# A helical minibinder for a Peribacillus DUF2283 protein

The target, a DUF2283 domain-containing protein from Peribacillus: MDKQVTYDNEAEMGYIYLAEPYKYKISNTDELPQNNDIMLDFGNDLPIIGIELAGDTAIKVKHLVDTVHIFKKEITADHELFYSFRLNDKSVKQSVTHPDTAKIVFLFSDADCLDFIGIDIYETKSYDESFLIGR

The starting design, a three-helix minibinder of 69 residues: SFMKDLIENRNNPERIEKLIEYLQGIIQDLREEIEEGDDDDEEVEENEKEIEYLEEIIEEAEEKLEELQ

This is the structural model for those sequences.
Amino acid sequence: MDKQVTYDNEAEMGYIYLAEPYKYKISNTDELPQNNDIMLDFGNDLPIIGIELAGDTAIKVKHLVDTVHIFKKEITADHELFYSFRLNDKSVKQSVTHPDTAKIVFLFSDADCLDFIGIDIYETKSYDESFLIGR
Amino acid sequence: SFMKDLIENRNNPERIEKLIEYLQGIIQDLREEIEEGDDDDEEVEENEKEIEYLEEIIEEAEEKLEELQ
Repeated sequence: MDKQVTYDNEAEMGYIYLAEPYKYKISNTDELPQNNDIMLDFGNDLPIIGIELAGDTAIKVKHLVDTVHIFKKEITADHELFYSFRLNDKSVKQSVTHPDTAKIVFLFSDADCLDFIGIDIYETKSYDESFLIGR
Repeated sequence: SFMKDLIENRNNPERIEKLIEYLQGIIQDLREEIEEGDDDDEEVEENEKEIEYLEEIIEEAEEKLEELQ
């Protein structure tokens, strides 16, 4: 069974997989602008393979360990499909993208980007719906 | 493990060095907790096991760093 979220208690690090673990080769790793507790693993064949989390941000996903299919399919008012993950029901106050992956949006409940609350993936054709959502 | 696989796939020496510094900070915090002497024997043993684990992860990271030269 492919897990989507892992957390290592001793290292205080978590990881969110956007594709089956080890299916894609990581080409580079870089920090998310405005929040260096979030690291993005880029691939040649997939924009973001996964997200490394550290510190207080990693703790926010600890309760999701051993869950699967944390994303939901959503539709914008313009009928654009996207995959959406939310940690809670707080309102989005700031969104951030890495310039190399503008169609994958990281969401925060505060203007300083300290309270990470979710991910919206608009580049749905690159990602496997059965991994992210199930069914 | 997740941590060992993460290290094996990290090809940027600067990012490996940052990971080592991050883990060393956690080890320092654990050693300071033990040195304060407020913990019972079970808590000290648990903290020492955590340090040992983190030192193994750092050793793996240092080996990877040497490979990348």

The site lay across several target strands and their connecting loops. It offered nonpolar surface at Ala11, Met13, Tyr15 and Ala54, amid many acidic residues, including Asp8, Glu10, Glu12, Asp30, Glu31, Asp41 and Glu52. All structures and binding outcomes described here were computed, and none was measured. Each trial was made on the current lead, meaning the best design up to that point, and compared with it.

## The first loop and its flanking helices

Trial 1 made the change R10W, replacing a binder loop arginine that formed a salt bridge with target Glu52. The variant was a poorer predicted binder than the starting design. It could not be placed reliably on the target, so its contacts were unknown. Trading a flexible positive side chain for a bulky neutral ring beside an acidic residue was a plausible cost.

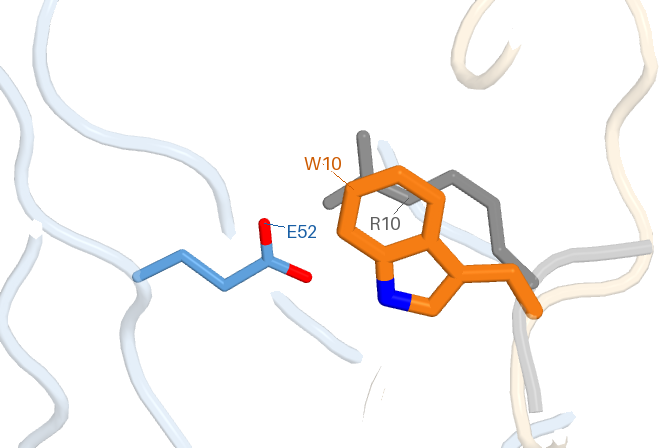
R10W overlaid on the earlier pose near target Glu52, with the old side chain gray, the new one orange and target residues blue. These views use one predicted model apiece and draw its polar contacts as dashes; the description keeps to bonds found in a majority of the models.

Trial 2 combined F2L/K18F/L19P. Binder Phe2 had rested against target Asp8, Met13 and Tyr15, while binder Lys18 paired with target Glu31 and binder Leu19 touched Met13. Predicted binding was reduced, and no dependable pose emerged. Proline may have disrupted helix 2, since it cannot donate a backbone hydrogen bond, but the lost ring and charge could also have contributed.

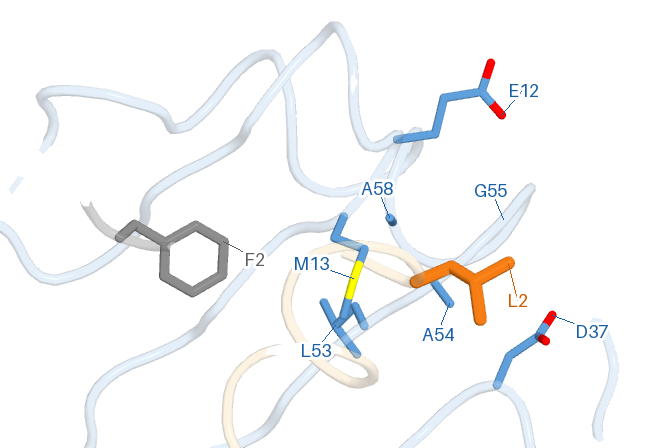
F2L overlaid on the earlier pose, with target residues including Glu12, Met13, Ala54 and Gly55.

Trial 3 tested Y22H. The binder's Tyr22 had lain against target Met13 and Ala54 and hydrogen-bonded to the backbone of Ala11 and Glu12. The variant was predicted to bind worse, and its placement was uncertain. Histidine is shorter and more polar than tyrosine, and probably could not both cover the nonpolar patch and reach that backbone.

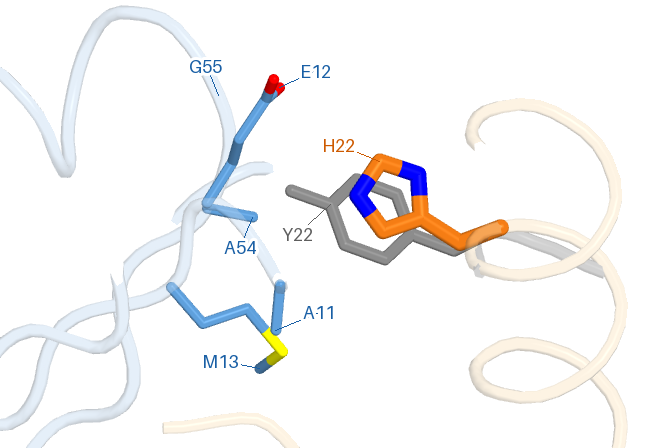
Y22H overlaid on the earlier pose, with target Ala11, Glu12, Met13, Ala54 and Gly55.

In trial 4, F2R/D5L/R10K replaced the binder's ring against target Asp8, Met13 and Tyr15, its aspartate hydrogen-bonded to target Tyr22, and its arginine paired with target Glu52. The result was inferior by the score, with no trustworthy model of the complex. Lysine preserved the loop's charge, so that charge alone was evidently not enough, although the cost could not be assigned to any one change.

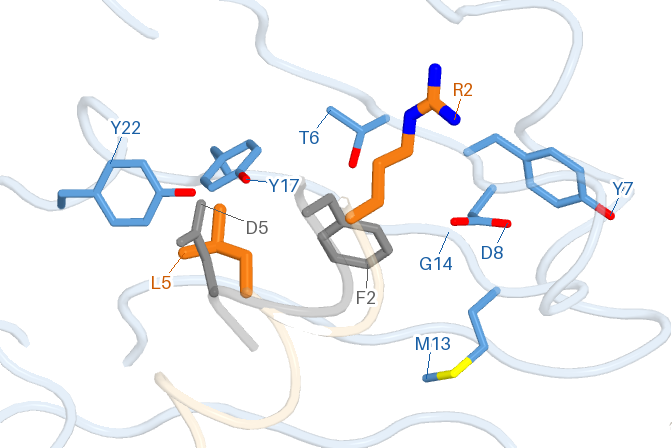
F2R and D5L overlaid on the earlier pose, with target residues including Thr6, Asp8, Met13 and Tyr22.

Trial 5 introduced R10Y/Y22R/I26V. Binder Arg10 had paired with target Glu52, binder Tyr22 had spanned Met13, Ala54 and the backbone of target Ala11 and Glu12, and binder Ile26 had touched those last two residues. Predicted binding was essentially unchanged, and the starting design remained the current lead.

The new Tyr10 hydrogen-bonded to target Glu52, and the new Arg22 kept contact with Met13, Ala54 and the Ala11 backbone, while Val26 only grazed the target. Binder Arg15 exchanged its salt bridge to target Asp30 for one to Glu52. These substitute contacts may have offset what was lost.

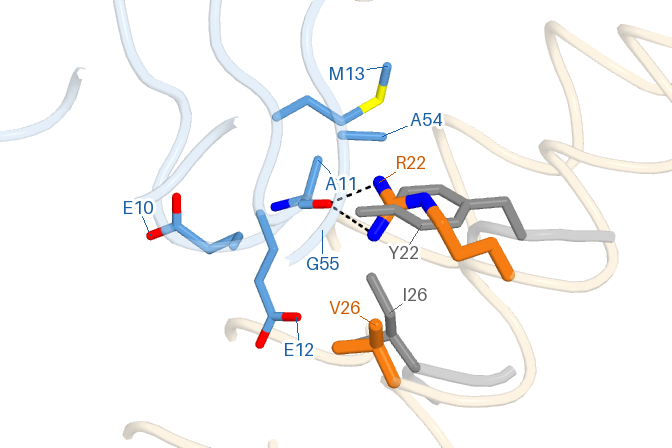
Y22R and I26V with target Glu10, Ala11, Glu12, Met13, Ala54 and Gly55.

## Around target Ala11 and Met13

Trial 6 applied L6Y/K18R/Y22M. Binder Leu6 had touched target Glu52, binder Lys18 had paired with target Glu31, and binder Tyr22 had covered Met13 and Ala54 while bonding to the nearby backbone. This design was predicted to bind more weakly and had no well-defined pose. Methionine lacked the tyrosine hydroxyl and the larger residue at position 6 might have crowded the interface, but the trial did not separate these effects.

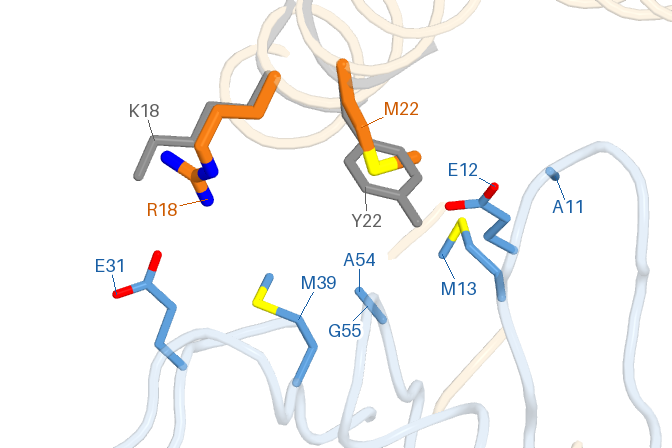
Y22M and K18R overlaid on the earlier pose, with target residues including Ala11, Met13, Glu31 and Met39.

Trial 7 made L54Y in binder helix 3, where the leucine had sat against target Glu10 and Ala11. Predicted binding was reduced. The modelled complex was too uncertain to show new contacts, but a tyrosine may have been too large for the space beside this target loop.

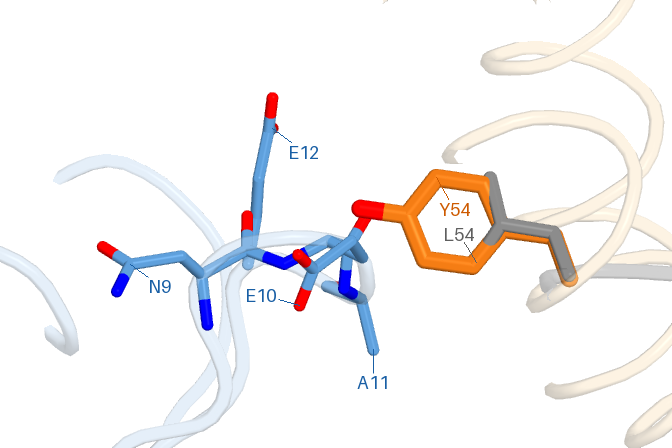
L54Y overlaid on the earlier pose, with target Asn9, Glu10, Ala11 and Glu12.

Trial 8 tested Y22R alone, removing the binder tyrosine that joined the target's Ala11 and Glu12 backbone to its Met13 and Ala54 patch. The variant was a poorer predicted binder and could not be positioned reliably. The same arginine had been tolerated in trial 5, which suggested that its fit depended on R10Y, I26V or both.

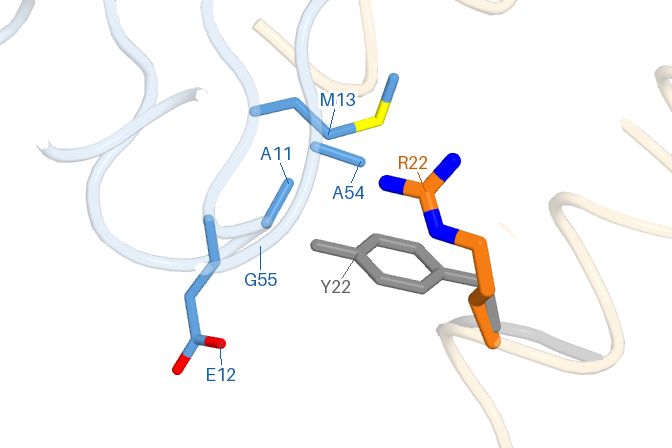
Y22R overlaid on the earlier pose, with target Ala11, Glu12, Met13, Ala54 and Gly55.

Trial 9 isolated Y22M, replacing the same ring over target Met13 and Ala54. It was predicted to bind worse, again without a credible pose. Nonpolar character alone apparently did not suffice. Together with the histidine and arginine results, this suggested that the position favored tyrosine's combination of a rigid ring and a hydrogen-bonding tip.

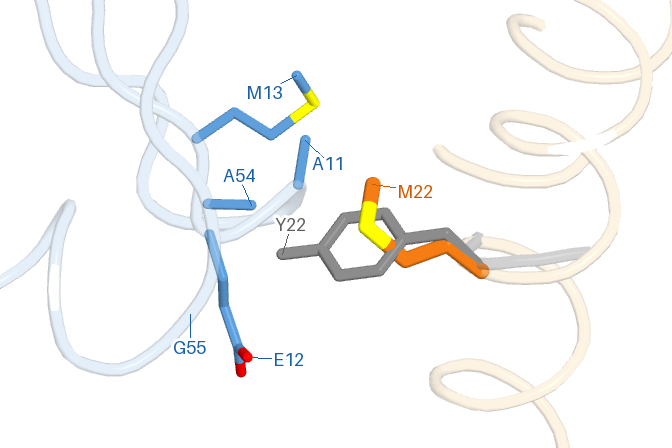
Y22M overlaid on the earlier pose, with target Ala11, Glu12, Met13, Ala54 and Gly55.

Trial 10 made M3L in binder helix 1, where the methionine had touched target Asp8, Ala11 and Met13. The variant was predicted to bind far better and became the current lead.

Leu3 touched only Met13, but other contacts shifted. Binder Ser1 gained a hydrogen bond to target Asp8, binder Leu6 moved from target Glu52 to Tyr15, and binder Arg10 reached target Thr29. The shorter, less flexible leucine may have let helix 1 settle more favorably, though the contacts alone did not explain so large a gain.

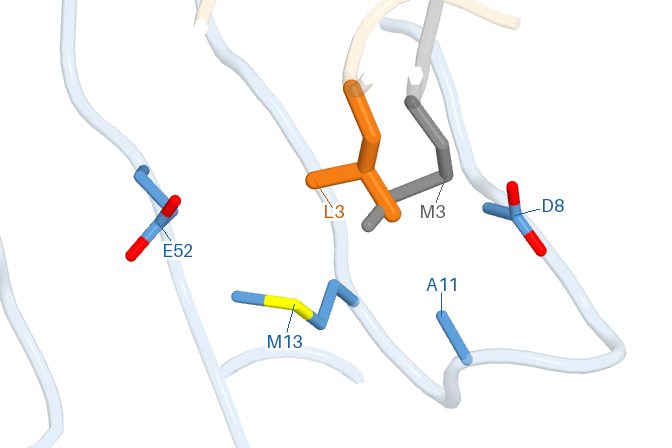
M3L with target Asp8, Ala11, Met13 and Glu52.

## The binder's N-terminus and the target strands

Trial 11 added F2W/N9Q/E50K to the design carrying Leu3. Binder Phe2 now lay against target Thr6, Tyr7, Met13, Gly14 and Tyr15, binder Asn9 only brushed target Ile26, and binder Glu50 touched target Glu10. Predicted binding was improved, and all three changes were carried forward in the current lead.

Trp2 kept the old ring's contacts, reached target Asp8 and hydrogen-bonded to Thr6. Gln9 rested more fully on target Ile26, and Lys50 stayed against Glu10 without forming a salt bridge. Binder Asn11 and Tyr22 gained hydrogen bonds to the backbone of target Ser27 and Gly55 respectively, while Ser1 lost its bond to Asp8. A larger ring with a hydrogen-bond donor, a longer amide and relief of charge repulsion could each have helped, but none was tested alone.

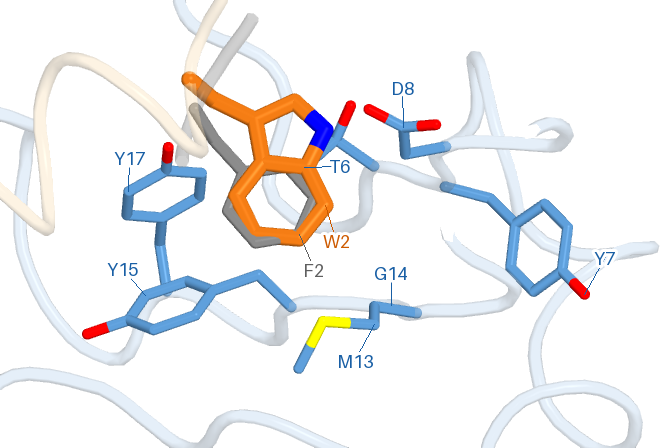
F2W with target Thr6, Tyr7, Asp8, Met13, Gly14, Tyr15 and Tyr17.

Trial 12 made S1N at the binder's first residue, which had no persistent target contact in the current lead. Predicted binding stayed about level, and the change was not kept. Asn1 only skimmed target Asp8, as might be expected of a mobile chain end that contributed little.

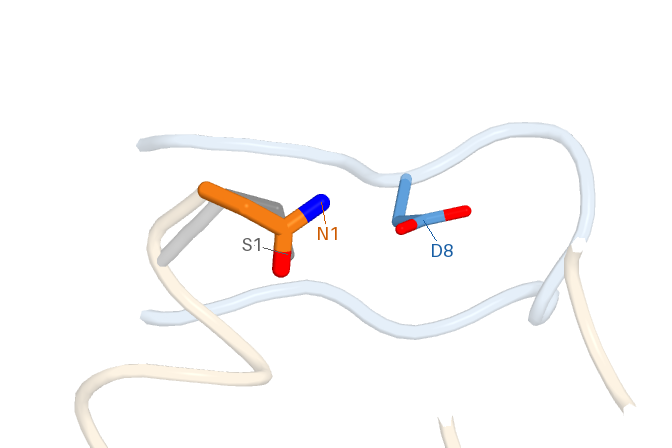
S1N with target Asp8.

Trial 13 combined D5N/L19H/K50M. Binder Asp5 had hydrogen-bonded to target Tyr22, while binder Leu19 and Lys50 had touched target Met13 and Glu10 respectively. The variant was inferior by the score. Asn5 stayed against the tyrosine but lost the hydrogen bond, His19 kept the Met13 contact and added a bond to target Glu52, and Met50 remained on Glu10. The new bond may not have repaid the cost of burying a polar ring beside Met13, though either lost charge could also have mattered.

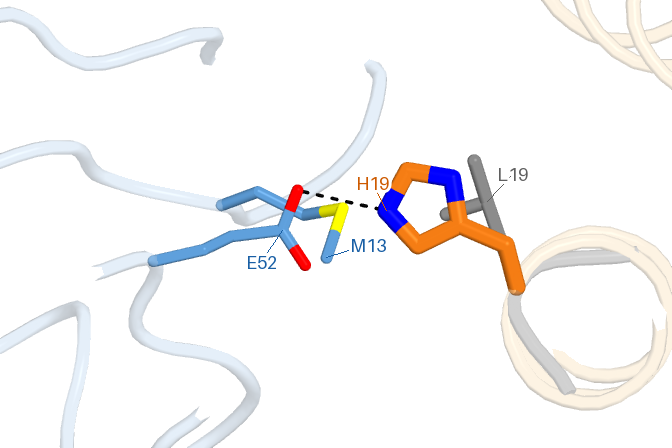
L19H with target Met13 and Glu52.

Trial 14 introduced N12Q/I26V/E52A. Binder Asn12 had hydrogen-bonded to target Asn28 and the Thr29 backbone, binder Ile26 had touched target Ala11 and Glu12, and the binder's own Glu52 had no lasting contact. The variant was predicted to bind about as well as the current lead, which was retained. Gln12 kept the backbone bond but merely rested against Asn28, Val26 made only light contact, and Ala52 did not engage the target. These positions seemed to allow some variation, at least in combination.

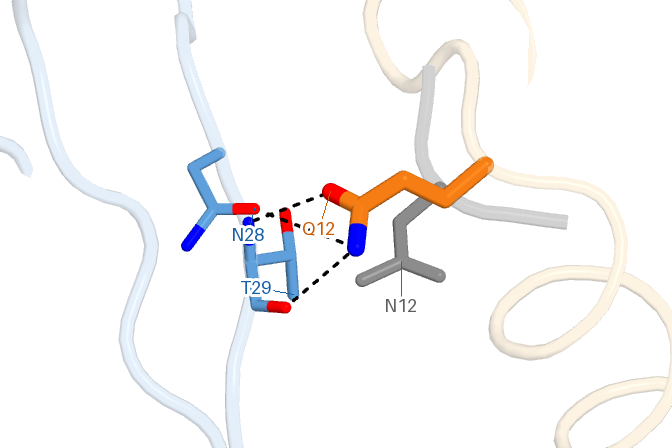
N12Q with target Asn28 and Thr29.

In trial 15, W2Y/L19Y/I26Y replaced the binder tryptophan bonded to target Thr6, the leucine on target Met13, and the isoleucine on target Ala11 and Glu12. The design was predicted to bind far more weakly.

Tyr2 lost Thr6 but hydrogen-bonded to the backbone of target Met13 and Gly14, and the new Tyr19 and Tyr26 bonded to target Glu52 and Glu12 respectively. Farther away, binder Asn11 lost its bond to target Ser27, and binder Arg15 and Lys18 no longer lay closely against Glu31. The new rings may have shifted the binder out of its earlier fit. Added hydrogen bonds need not help, because their partners must first give up bonds to water.

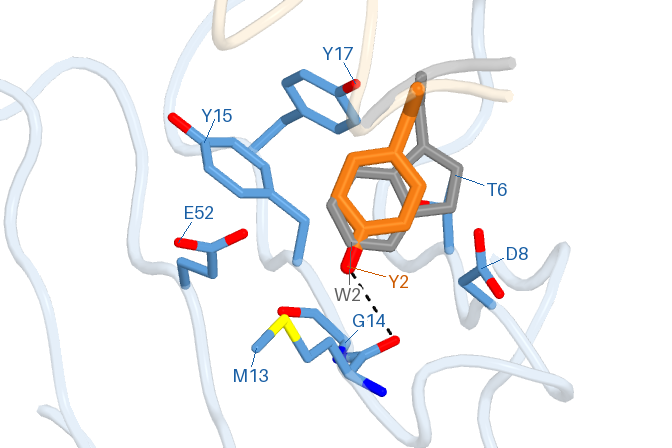
W2Y with target Thr6, Asp8, Met13, Gly14, Tyr15, Tyr17 and Glu52.

Trial 16 tested W2T/I26N/L54G. Binder Trp2 had stretched across the target strands bearing Thr6 and Tyr15, while binder Ile26 and Leu54 had flanked target Ala11. Predicted binding was greatly reduced. Thr2 touched only Tyr15, Asn26 scarcely reached the target, and Gly54 made no consistent contact. Binder Tyr22 also lost its bond to the Ala11 backbone, although binder Lys50 gained a salt bridge to target Glu12. The loss of so much nonpolar surface was the likely cause, and glycine may also have loosened helix 3.

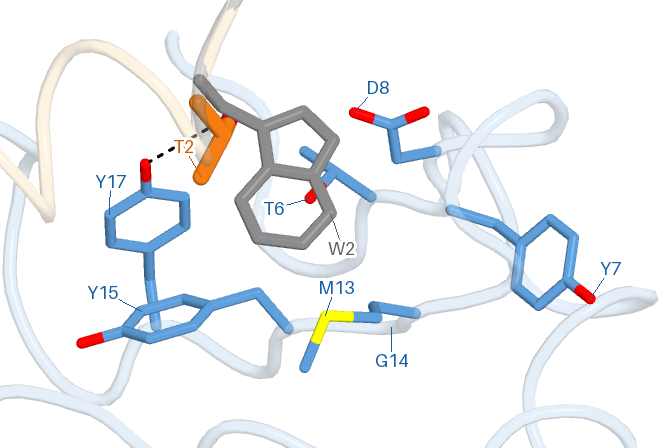
W2T with target Thr6, Tyr7, Asp8, Met13, Gly14, Tyr15 and Tyr17.

## The acidic patch at target Asp30, Glu31, Asp41 and Glu52

Trial 17 made L6H/Q9E/R10Y. Binder Leu6 and Gln9 had rested on target Tyr15 and Ile26 respectively, and binder Arg10 had touched target Thr29 and formed salt bridges with Asp41 and Glu52. The variant was a poorer predicted binder.

His6 hydrogen-bonded to both acids and Tyr10 to Glu52, while Glu9 moved to target Tyr22. Binder Arg15 gained a salt bridge to Glu52, but binder Trp2 and Asp5 lost their hydrogen bonds. Removing a positive charge and adding a negative one probably suited this acidic surface poorly, and helix 1 may have been displaced. R10Y could not be blamed alone, having been tolerated in trial 5.

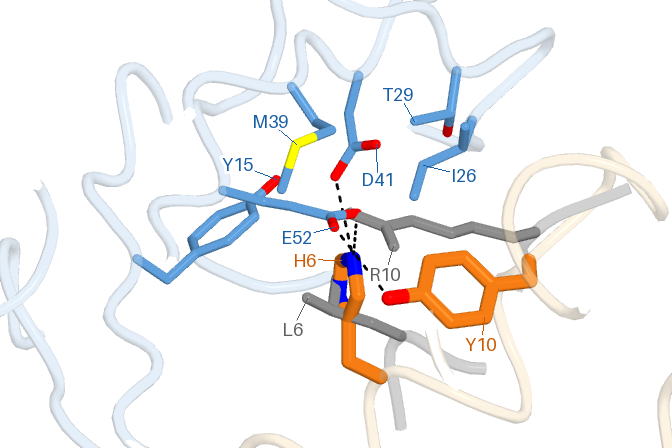
L6H and R10Y with target Tyr15, Ile26, Thr29, Met39, Asp41 and Glu52.

Trial 18 combined D5L/R15D/K18Q. Binder Asp5 had bonded to target Tyr22, binder Arg15 had lain along target Thr29 and Met39 while pairing with Asp30 and Glu31, and binder Lys18 had also paired with Glu31. The design was predicted to bind far worse.

Leu5 touched the tyrosine without a hydrogen bond, Asp15 contacted only target Asn28 and Thr29, and Gln18 had no regular partner. The salt bridges to Asp30 and Glu31 disappeared, as did the one from binder Arg10 to Asp41. Lost charge complementarity was the most likely explanation, although the share due to D5L was unknown.

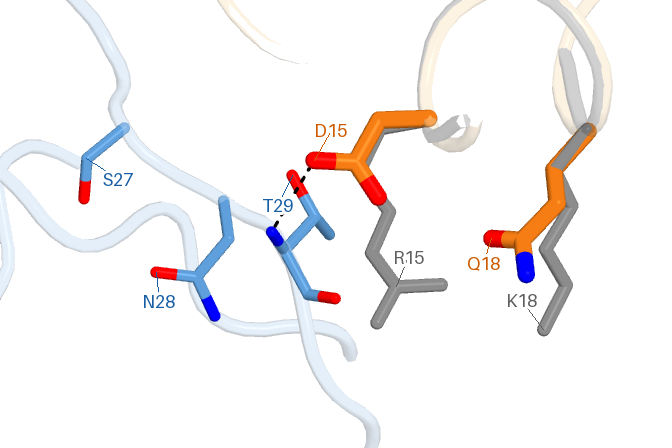
R15D and K18Q, with the old binder overlaid on the new pose, beside target Ser27, Asn28 and Thr29.

Trial 19 introduced L6V/R15K/I26Y. Binder Leu6 had touched target Tyr15, binder Arg15 had paired with target Asp30 and Glu31, and binder Ile26 had sat on target Ala11 and Glu12. Predicted binding was reduced.

Val6 stayed on Tyr15, and Lys15 kept Asp30 and Met39 but lost Thr29 and Glu31. Tyr26 bonded to Glu12, while binder Trp2 and Tyr22 lost their bonds to target Thr6 and Ala11 respectively. Lysine may have been unable to span neighboring acids as arginine's broad guanidinium group did. Crowding by Tyr26, also present in trial 15, was another possibility.

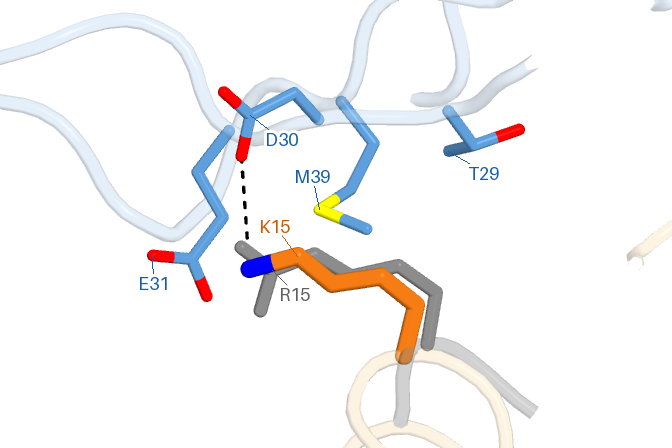
R15K with target Thr29, Asp30, Glu31 and Met39.

## The whole interface

The best design came from trial 11 and carried F2W/M3L/N9Q/E50K. It was a far better predicted binder than the starting design, and its interface was modelled with confidence.

Its sequence: SWLKDLIEQRNNPERIEKLIEYLQGIIQDLREEIEEGDDDDEEVEENEKKIEYLEEIIEEAEEKLEELQ

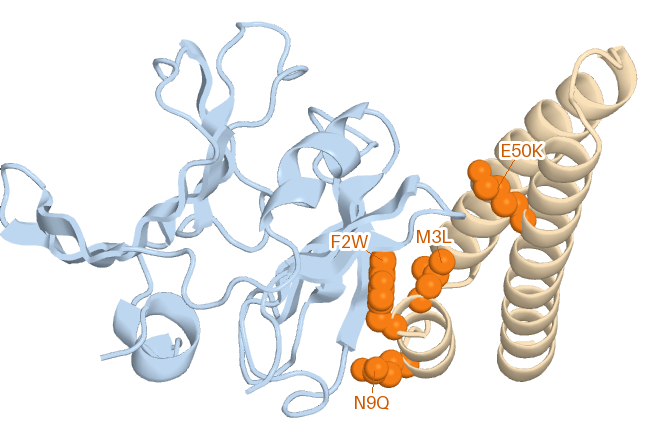
The final complex, with the target pale blue, the binder pale orange and the side chains that differ from the start shown as orange spheres.

The predictions favored a closely fitted nonpolar center around target Met13 and Tyr15. On the binder, this meant leucine at position 3, the only gain traced to a single change, alongside tryptophan at 2 and leucines at 6 and 19. Tyrosine at binder position 22 covered target Met13 and Ala54 while bonding to nearby backbone, and medium-sized aliphatic side chains at 26 and 54 suited the target's Ala11 loop.

Around that center, the predictions favored positive charge facing the target's acids: arginine at binder position 10 for Asp41 and Glu52, arginine at 15 for Asp30 and Glu31, and lysine at 18 for Glu31. Binder Asp5, Gln9 and Lys50 completed the rim, though most of the evidence on polar positions came from combined changes. The predictions generally disfavored removing or reversing the positive charges, replacing binder Tyr22, shrinking the nonpolar contacts, placing proline or glycine within the helices, and adding bulky polar rings where leucine or isoleucine already fitted.